# Fitting a helical minibinder to the E subunit of NADH dehydrogenase I

This site on the E subunit of bacterial NADH dehydrogenase I mixes exposed aromatic and aliphatic side chains with charged ones. A binder must cover the greasy surface without leaving the neighbouring polar groups short of partners.

The target sequence: MAEPLFTPEEQKKFDAGISEILSHYPPDRKSAGMLPALRLLQDLKGWCPPEGIRLVAKNLEVTPERAYEVASFYVMYHLKKPGKYTIDVCTNLSCSLRGAEKMLAYLENKLGLKAGEANETFTLRETECLASCGTAPCLQVNEDHHENLTKARVDELLAKLT

The starting 75-residue minibinder: GELSYEEKGKVHKKIMKDLRPIIKKIKGMSPKEREKYLKENAKPKIYKTFKKYGLSERQIETYFEPMVDHLVYHV

Computed backbone of the complex, before any changes:
Amino acid sequence: MAEPLFTPEEQKKFDAGISEILSHYPPDRKSAGMLPALRLLQDLKGWCPPEGIRLVAKNLEVTPERAYEVASFYVMYHLKKPGKYTIDVCTNLSCSLRGAEKMLAYLENKLGLKAGEANETFTLRETECLASCGTAPCLQVNEDHHENLTKARVDELLAKLT
Amino acid sequence: GELSYEEKGKVHKKIMKDLRPIIKKIKGMSPKEREKYLKENAKPKIYKTFKKYGLSERQIETYFEPMVDHLVYHV
Repeated sequence: MAEPLFTPEEQKKFDAGISEILSHYPPDRKSAGMLPALRLLQDLKGWCPPEGIRLVAKNLEVTPERAYEVASFYVMYHLKKPGKYTIDVCTNLSCSLRGAEKMLAYLENKLGLKAGEANETFTLRETECLASCGTAPCLQVNEDHHENLTKARVDELLAKLT
Repeated sequence: GELSYEEKGKVHKKIMKDLRPIIKKIKGMSPKEREKYLKENAKPKIYKTFKKYGLSERQIETYFEPMVDHLVYHV
């Protein structure tokens, strides 16, 4: 038997998060919560394990194949467990209007990486942030979410990750 | 077709550019009005972009629905 997907605390956070996500949609449109539900899964686990994608699909009343297709298309969902610090910069539509691309370019220059690349310490990726668009520019370092970023805050954050 | 990571990034940026004026228009609309407007005005642009990259209609529908749902309920 594989290890449980969630610890008891993670399971409580997932259930509460799913309830919160679904509260924003009509009861007959649970599938509309797909992107934030996959993000919730990833925030808790650091990636989207197959067992987690199946659980998301069950809660949204869609097929696991549908949930997997969505997760595999959007670059913000990680289908392999990251082994080092993963920096996900939100570049969705709302975040783009608030300068997310400029922040990504700053990080690319600072780290010496293009989005989608990694070095020994960092993996840099673009992500779609559907739950926190009002606080852009934002990014996630592994499980930690950082909002209202400036270059100075990014510098401070990166100094802690060496 | 599947898109590479770099191609997914390029497609995303193109779609965001095309949708920016549409997003501004829908902010004052109800969810029902947003759904209609997006279907009529965003879907053709997104389909055109995805077809340029060789995606099938099934793949396009799979990717378009979550994007529309986000815009209908969260913008």

All structures and binding effects here are computed, not measured. Every swap is in the binder, and each mutant is compared with the incumbent, the best design so far. Swaps carry forward only when a mutant takes its place.

## Helices 1 and 3 around the target's Phe73

Does Y5W+K13E make a weaker binder? Yes, it is predicted to be weaker. Binder Tyr5 lies against the target's Val75, Ala115 and Gly116 and hydrogen-bonds to the backbone of its Glu126, whose side chain pairs with binder Lys13. The mutant has no reliable pose. Charge repulsion or the bulkier tryptophan could be responsible.

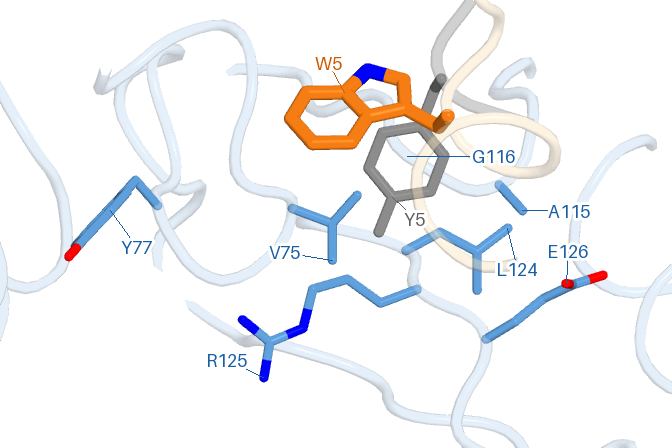
Y5W near target Val75, Ala115 and Glu126, with the old side chain gray, the new one orange and target residues blue. Only one of the repeated predictions is pictured each time, with dashes for its possible hydrogen bonds; the text follows the consensus of the predictions, so the two can differ.

How does L19M+V75A affect binding? It is neutral: predicted binding is essentially unaltered. Neither binder position makes steady contact with the target, before or after.

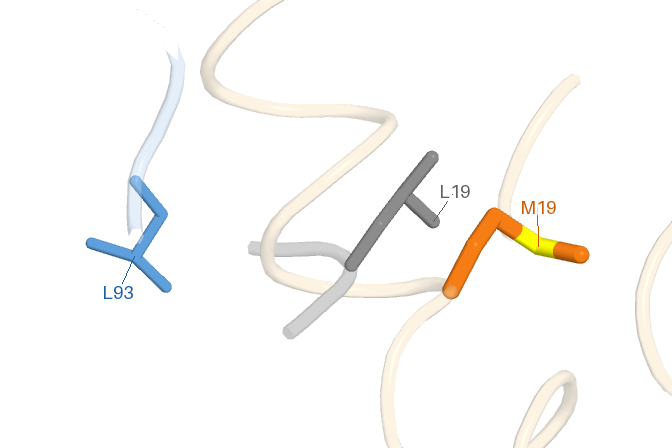
L19M, shown with target Leu93.

Does M16L+T62E+Y63L impair binding? Yes, modelled binding is impaired, and the pose becomes uncertain. Binder Met16 has no steady partner, but Thr62 meets target Arg66 and Glu69, and binder Tyr63 rests on target Phe73. A glutamate beside Glu69 may be repelled, though no swap is isolated.

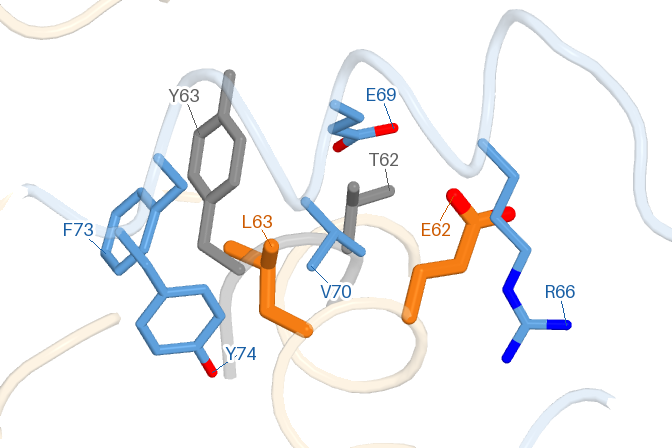
Y63L and T62E beside target Arg66, Glu69 and Phe73.

Does K8M+K13N weaken the binder? Yes, the prediction is weaker binding, with no dependable pose. Methionine cannot reproduce binder Lys8's hydrogen bond to the backbone of target Ser72, and asparagine cannot form a salt bridge with target Glu126. Whether either loss explains the result is unclear.

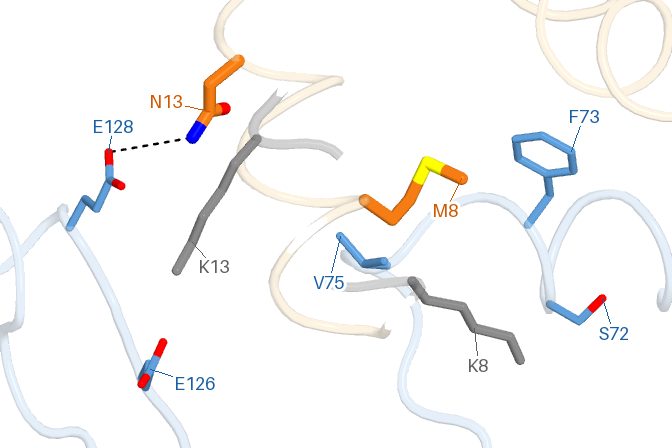
K8M and K13N with target Ser72, Phe73 and Glu126.

What does K10E+Y63L do to binding? Computed binding stays about level. Binder position 10 has no steady contact either way. Leu63, like the tyrosine, lies against target Phe73 and makes a backbone hydrogen bond to target Tyr74, so the binder's ring seems dispensable.

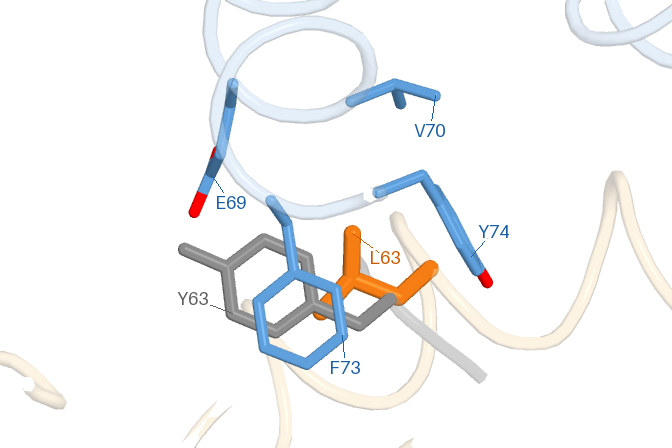
Y63L with target Val70, Phe73 and Tyr74.

## The target's Val75 and the polar edges

Does G9V+E65F impair binding? No, it improves predicted binding, and this mutant becomes the incumbent. Binder Val9 reaches target Val75, where glycine made no steady contact. Binder Phe65 gives up a salt bridge to target Arg66 and finds no new partner. The added hydrophobic contact is a plausible cause, but the swaps come together.

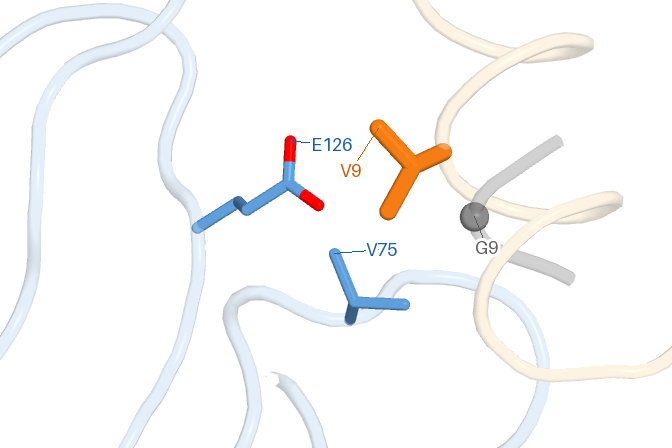
G9V with target Val75 and Glu126.

Is the binder weaker with V11I+H70E? Yes, it is modelled as weaker, and cannot be placed confidently. Binder Val11 only grazes target Phe73, while binder His70 hydrogen-bonds to target Tyr25. A carboxylate at position 70 may be costly to withdraw from water.

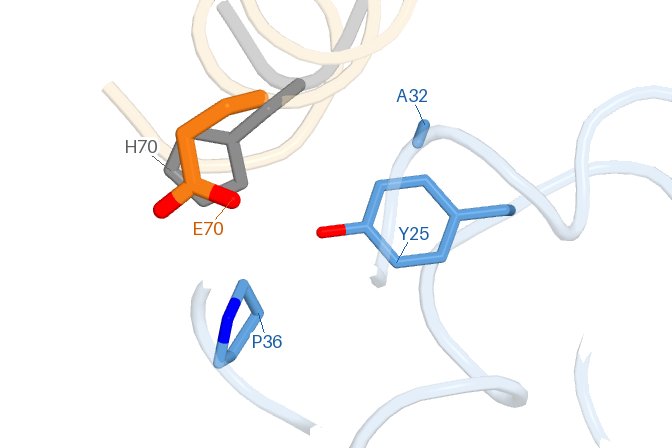
H70E, laid onto the earlier design's pose, with target Tyr25, Ala32 and Pro36.

How does binding respond to Y5Q+R58Q? Unfavourably: predicted binding suffers. Binder Gln5 merely brushes target Val75, and binder Gln58 loses arginine's salt bridge to target Glu69. The pose shifts, also separating binder Lys8 and Lys13 from target Val75 and Glu126, respectively. Either swap could start that movement.

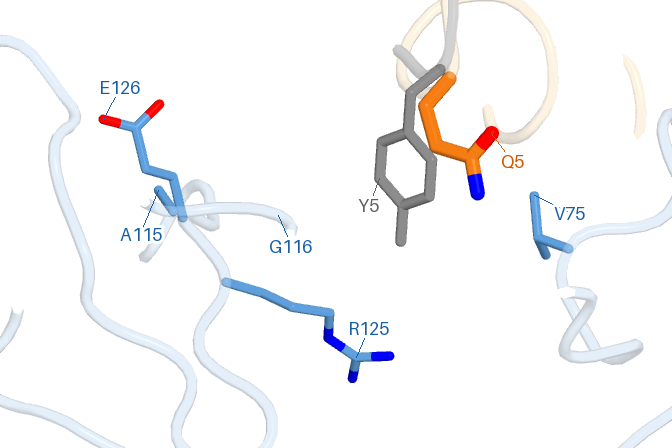
Y5Q with target Val75, Ala115 and Glu126.

## Helix 3 and its neighbours

Does L3P+E35A+P66N impair binding? Yes, severely in the prediction, leaving no trustworthy pose. Alanine removes binder Glu35's salt bridge to target Arg29. Binder Leu3 and Pro66 touch the target only lightly, the proline near target Ser31, Ala32 and Met34, so contacts hardly explain a loss this large. Adding one proline and removing another may alter the backbone.

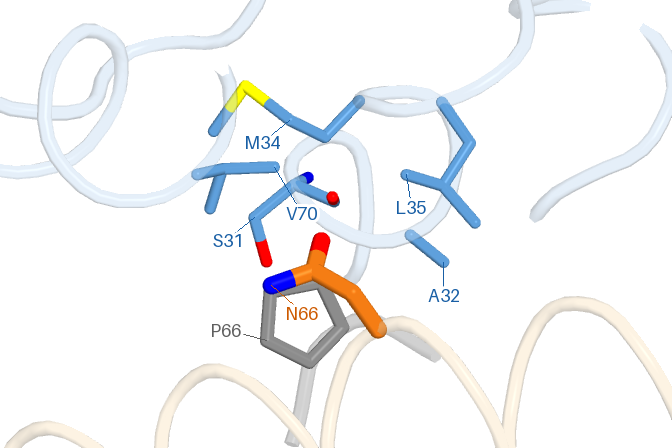
P66N with target Ser31, Ala32 and Met34.

Does V11I+Y63L make a weaker binder? No, computed binding is about the same. The larger binder Ile11 settles against target Phe73, while binder Leu63 keeps that ring but loses target Glu69. Binder Tyr5 and Met67 also gain contacts, without evident benefit, and the incumbent stays.

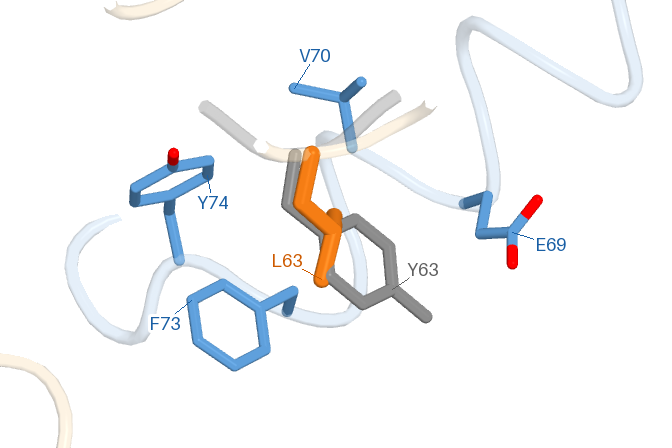
Y63L beside target Glu69, Phe73 and Tyr74.

What is the effect of Y63M+P66M+M67L? It is strongly unfavourable: predicted binding suffers greatly, and the pose is unresolved. The swaps alter binder Tyr63, against target Phe73, and the lightly engaged binder Pro66 and Met67. Replacing Pro66 again accompanies a large loss, hinting that its shape matters.

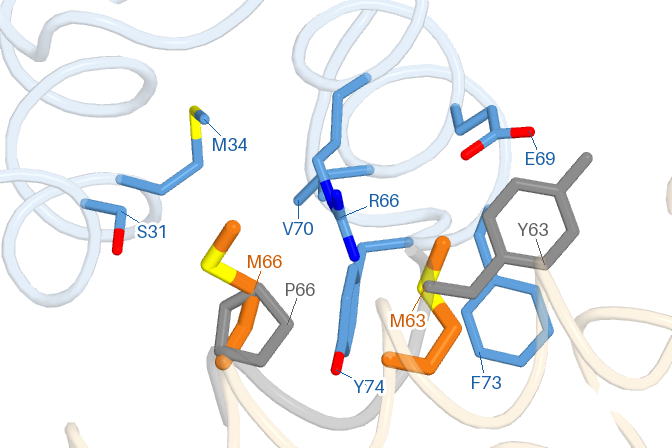
Y63M and P66M with target Ser31, Met34 and Phe73.

Does V9K+D69Y impair binding? Yes, binding is predicted to fall, and no clear pose emerges. Lysine puts a charge where binder Val9 meets the nonpolar target Val75, and tyrosine removes binder Asp69's salt bridge to target Arg29. Both are plausible costs.

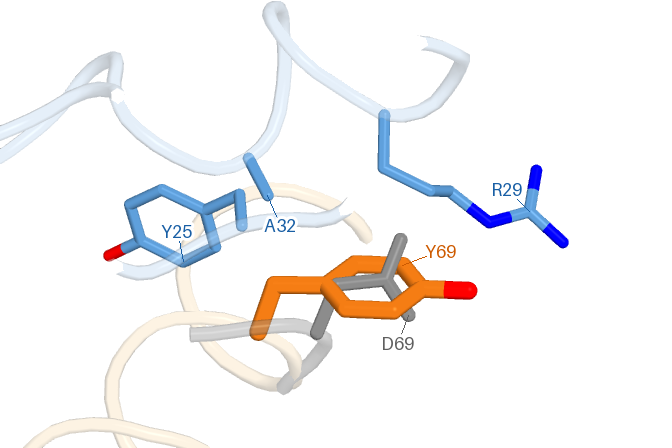
D69Y with target Tyr25, Arg29 and Ala32.

## The target's surface from Arg66 to Val75

Does H12N+K13L+Y63L weaken the binder? No, it is predicted to be stronger and becomes the incumbent. Binder His12 lay against target Tyr74 and Glu128, whereas the asparagine hydrogen-bonds to the backbone of target Phe73 and Val75. Binder Leu13 loses the salt bridge to target Glu126, and binder Leu63 nestles against target Val70, Phe73 and Tyr74. An amide can both donate and accept hydrogen bonds, which suits exposed backbone, but its contribution is not isolated.

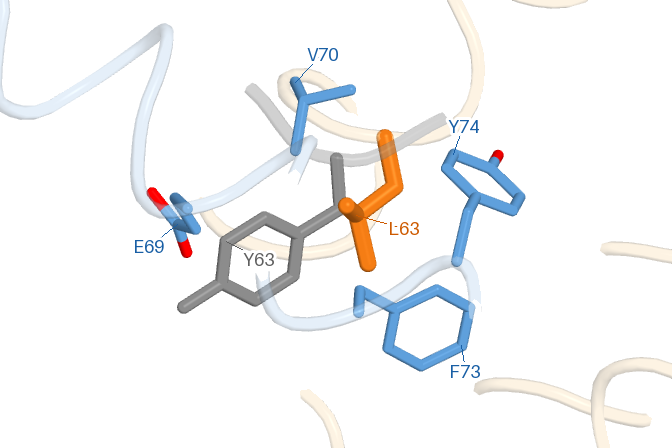
Y63L among target Val70, Phe73 and Tyr74.

How does I15V+L63H+H70E affect binding? Very unfavourably: modelled binding drops sharply, with no reliable pose. Binder Ile15 has no steady contact, but Leu63 lies against the target's aromatic pair, and binder His70 against target Leu35. Glutamate at 70 again accompanies a loss, perhaps because charge suits this surface poorly, though the other swaps may contribute.

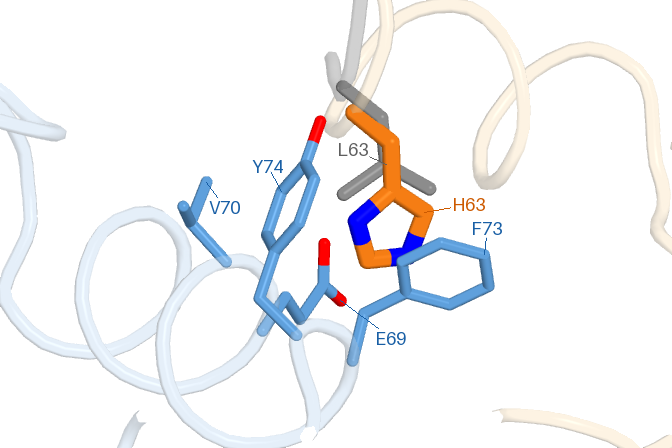
L63H with target Val70, Phe73 and Tyr74.

Does T62I+H70Q impair binding? No, predicted binding is left intact, and the incumbent stays. Binder positions 62 and 70 still touch target Glu69 and Leu35, respectively, so both appear to tolerate these uncharged replacements.

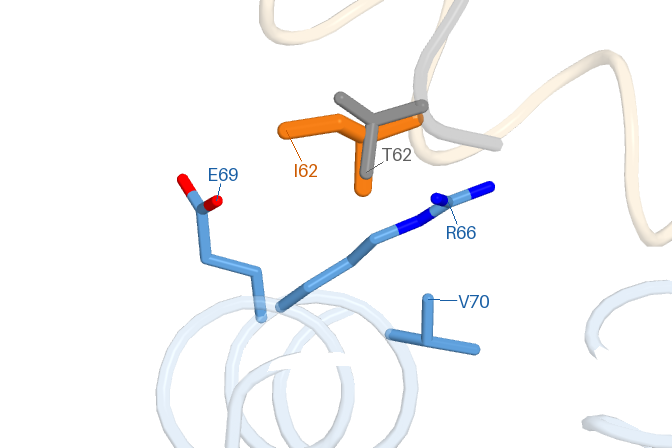
T62I with target Arg66, Glu69 and Val70.

## The start of helix 1 and the middle of helix 3

Does Y5A+F64L make a weaker binder? No, the prediction is a stronger one, and both swaps carry forward. Binder Ala5 abandons tyrosine's contacts with target Val75, Ala115 and Gly116, while binder position 64 still only skims target Tyr74. Binder Lys8, Leu13 and Glu35 lose interactions too, but Met67, Asp69 and Tyr73 on helix 3 gain contacts with target Leu35, Tyr25 and His24, respectively. Local contacts do not explain the gain; helix 3 may simply seat better.

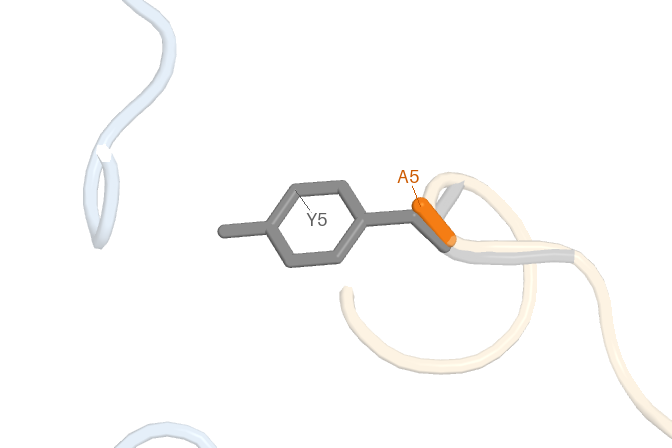
Y5A, with the old binder laid onto the new pose and no target residue close enough to draw.

What does T62I+L63N do to binding? It is neutral in the prediction, so neither swap is kept. Binder Ile62 adds target Glu69 and Val70 to threonine's contact with target Arg66. Binder Asn63 loses target Val70 but retains both aromatic contacts and the backbone hydrogen bond. The changes may offset each other.

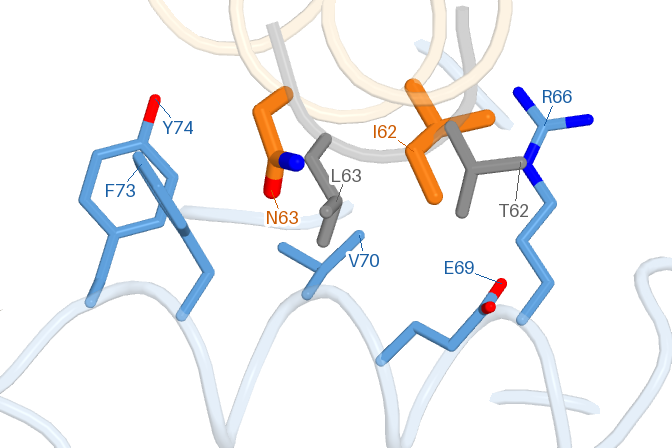
L63N and T62I with target Arg66, Val70 and Phe73.

## The whole interface

The best design combines G9V+E65F, H12N+K13L+Y63L and Y5A+F64L. It is predicted to bind far better than the start, with a confidently modelled interface.

Its sequence: GELSAEEKVKVNLKIMKDLRPIIKKIKGMSPKEREKYLKENAKPKIYKTFKKYGLSERQIETLLFPMVDHLVYHV

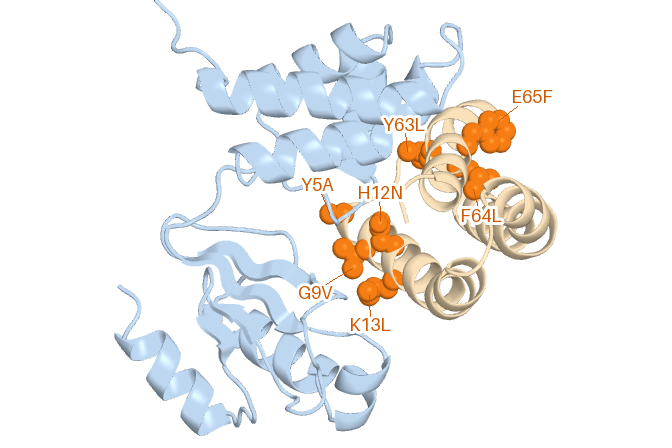
The final complex, with the target pale blue, the binder pale orange and side chains that differ from the start as orange spheres.

The predictions favour surrounding target Phe73 with nonpolar surface, supplied by binder Val11, Phe50, Leu55, Leu63 and the stem of Lys8. They also favour designs with a small amide at binder position 12 facing the target's backbone. Position 63 keeps its backbone hydrogen bond to target Tyr74 as tyrosine, leucine or asparagine.

Further along, binder Met67, His70, Tyr73 and His74 lay largely uncharged side chains over the target's Ile21, His24, Tyr25, Leu35 and Pro36. Binder Arg58 and Asp69 supply complementary charges to target Glu69 and Arg29, while neither a ring at binder position 5 nor a lysine at 13 appears necessary.

The predictions disfavour mutants that replace binder Pro66, put glutamate at 62 or 70, or remove the charge at 58 or 69, although each of these cautions rests on swaps made in combination.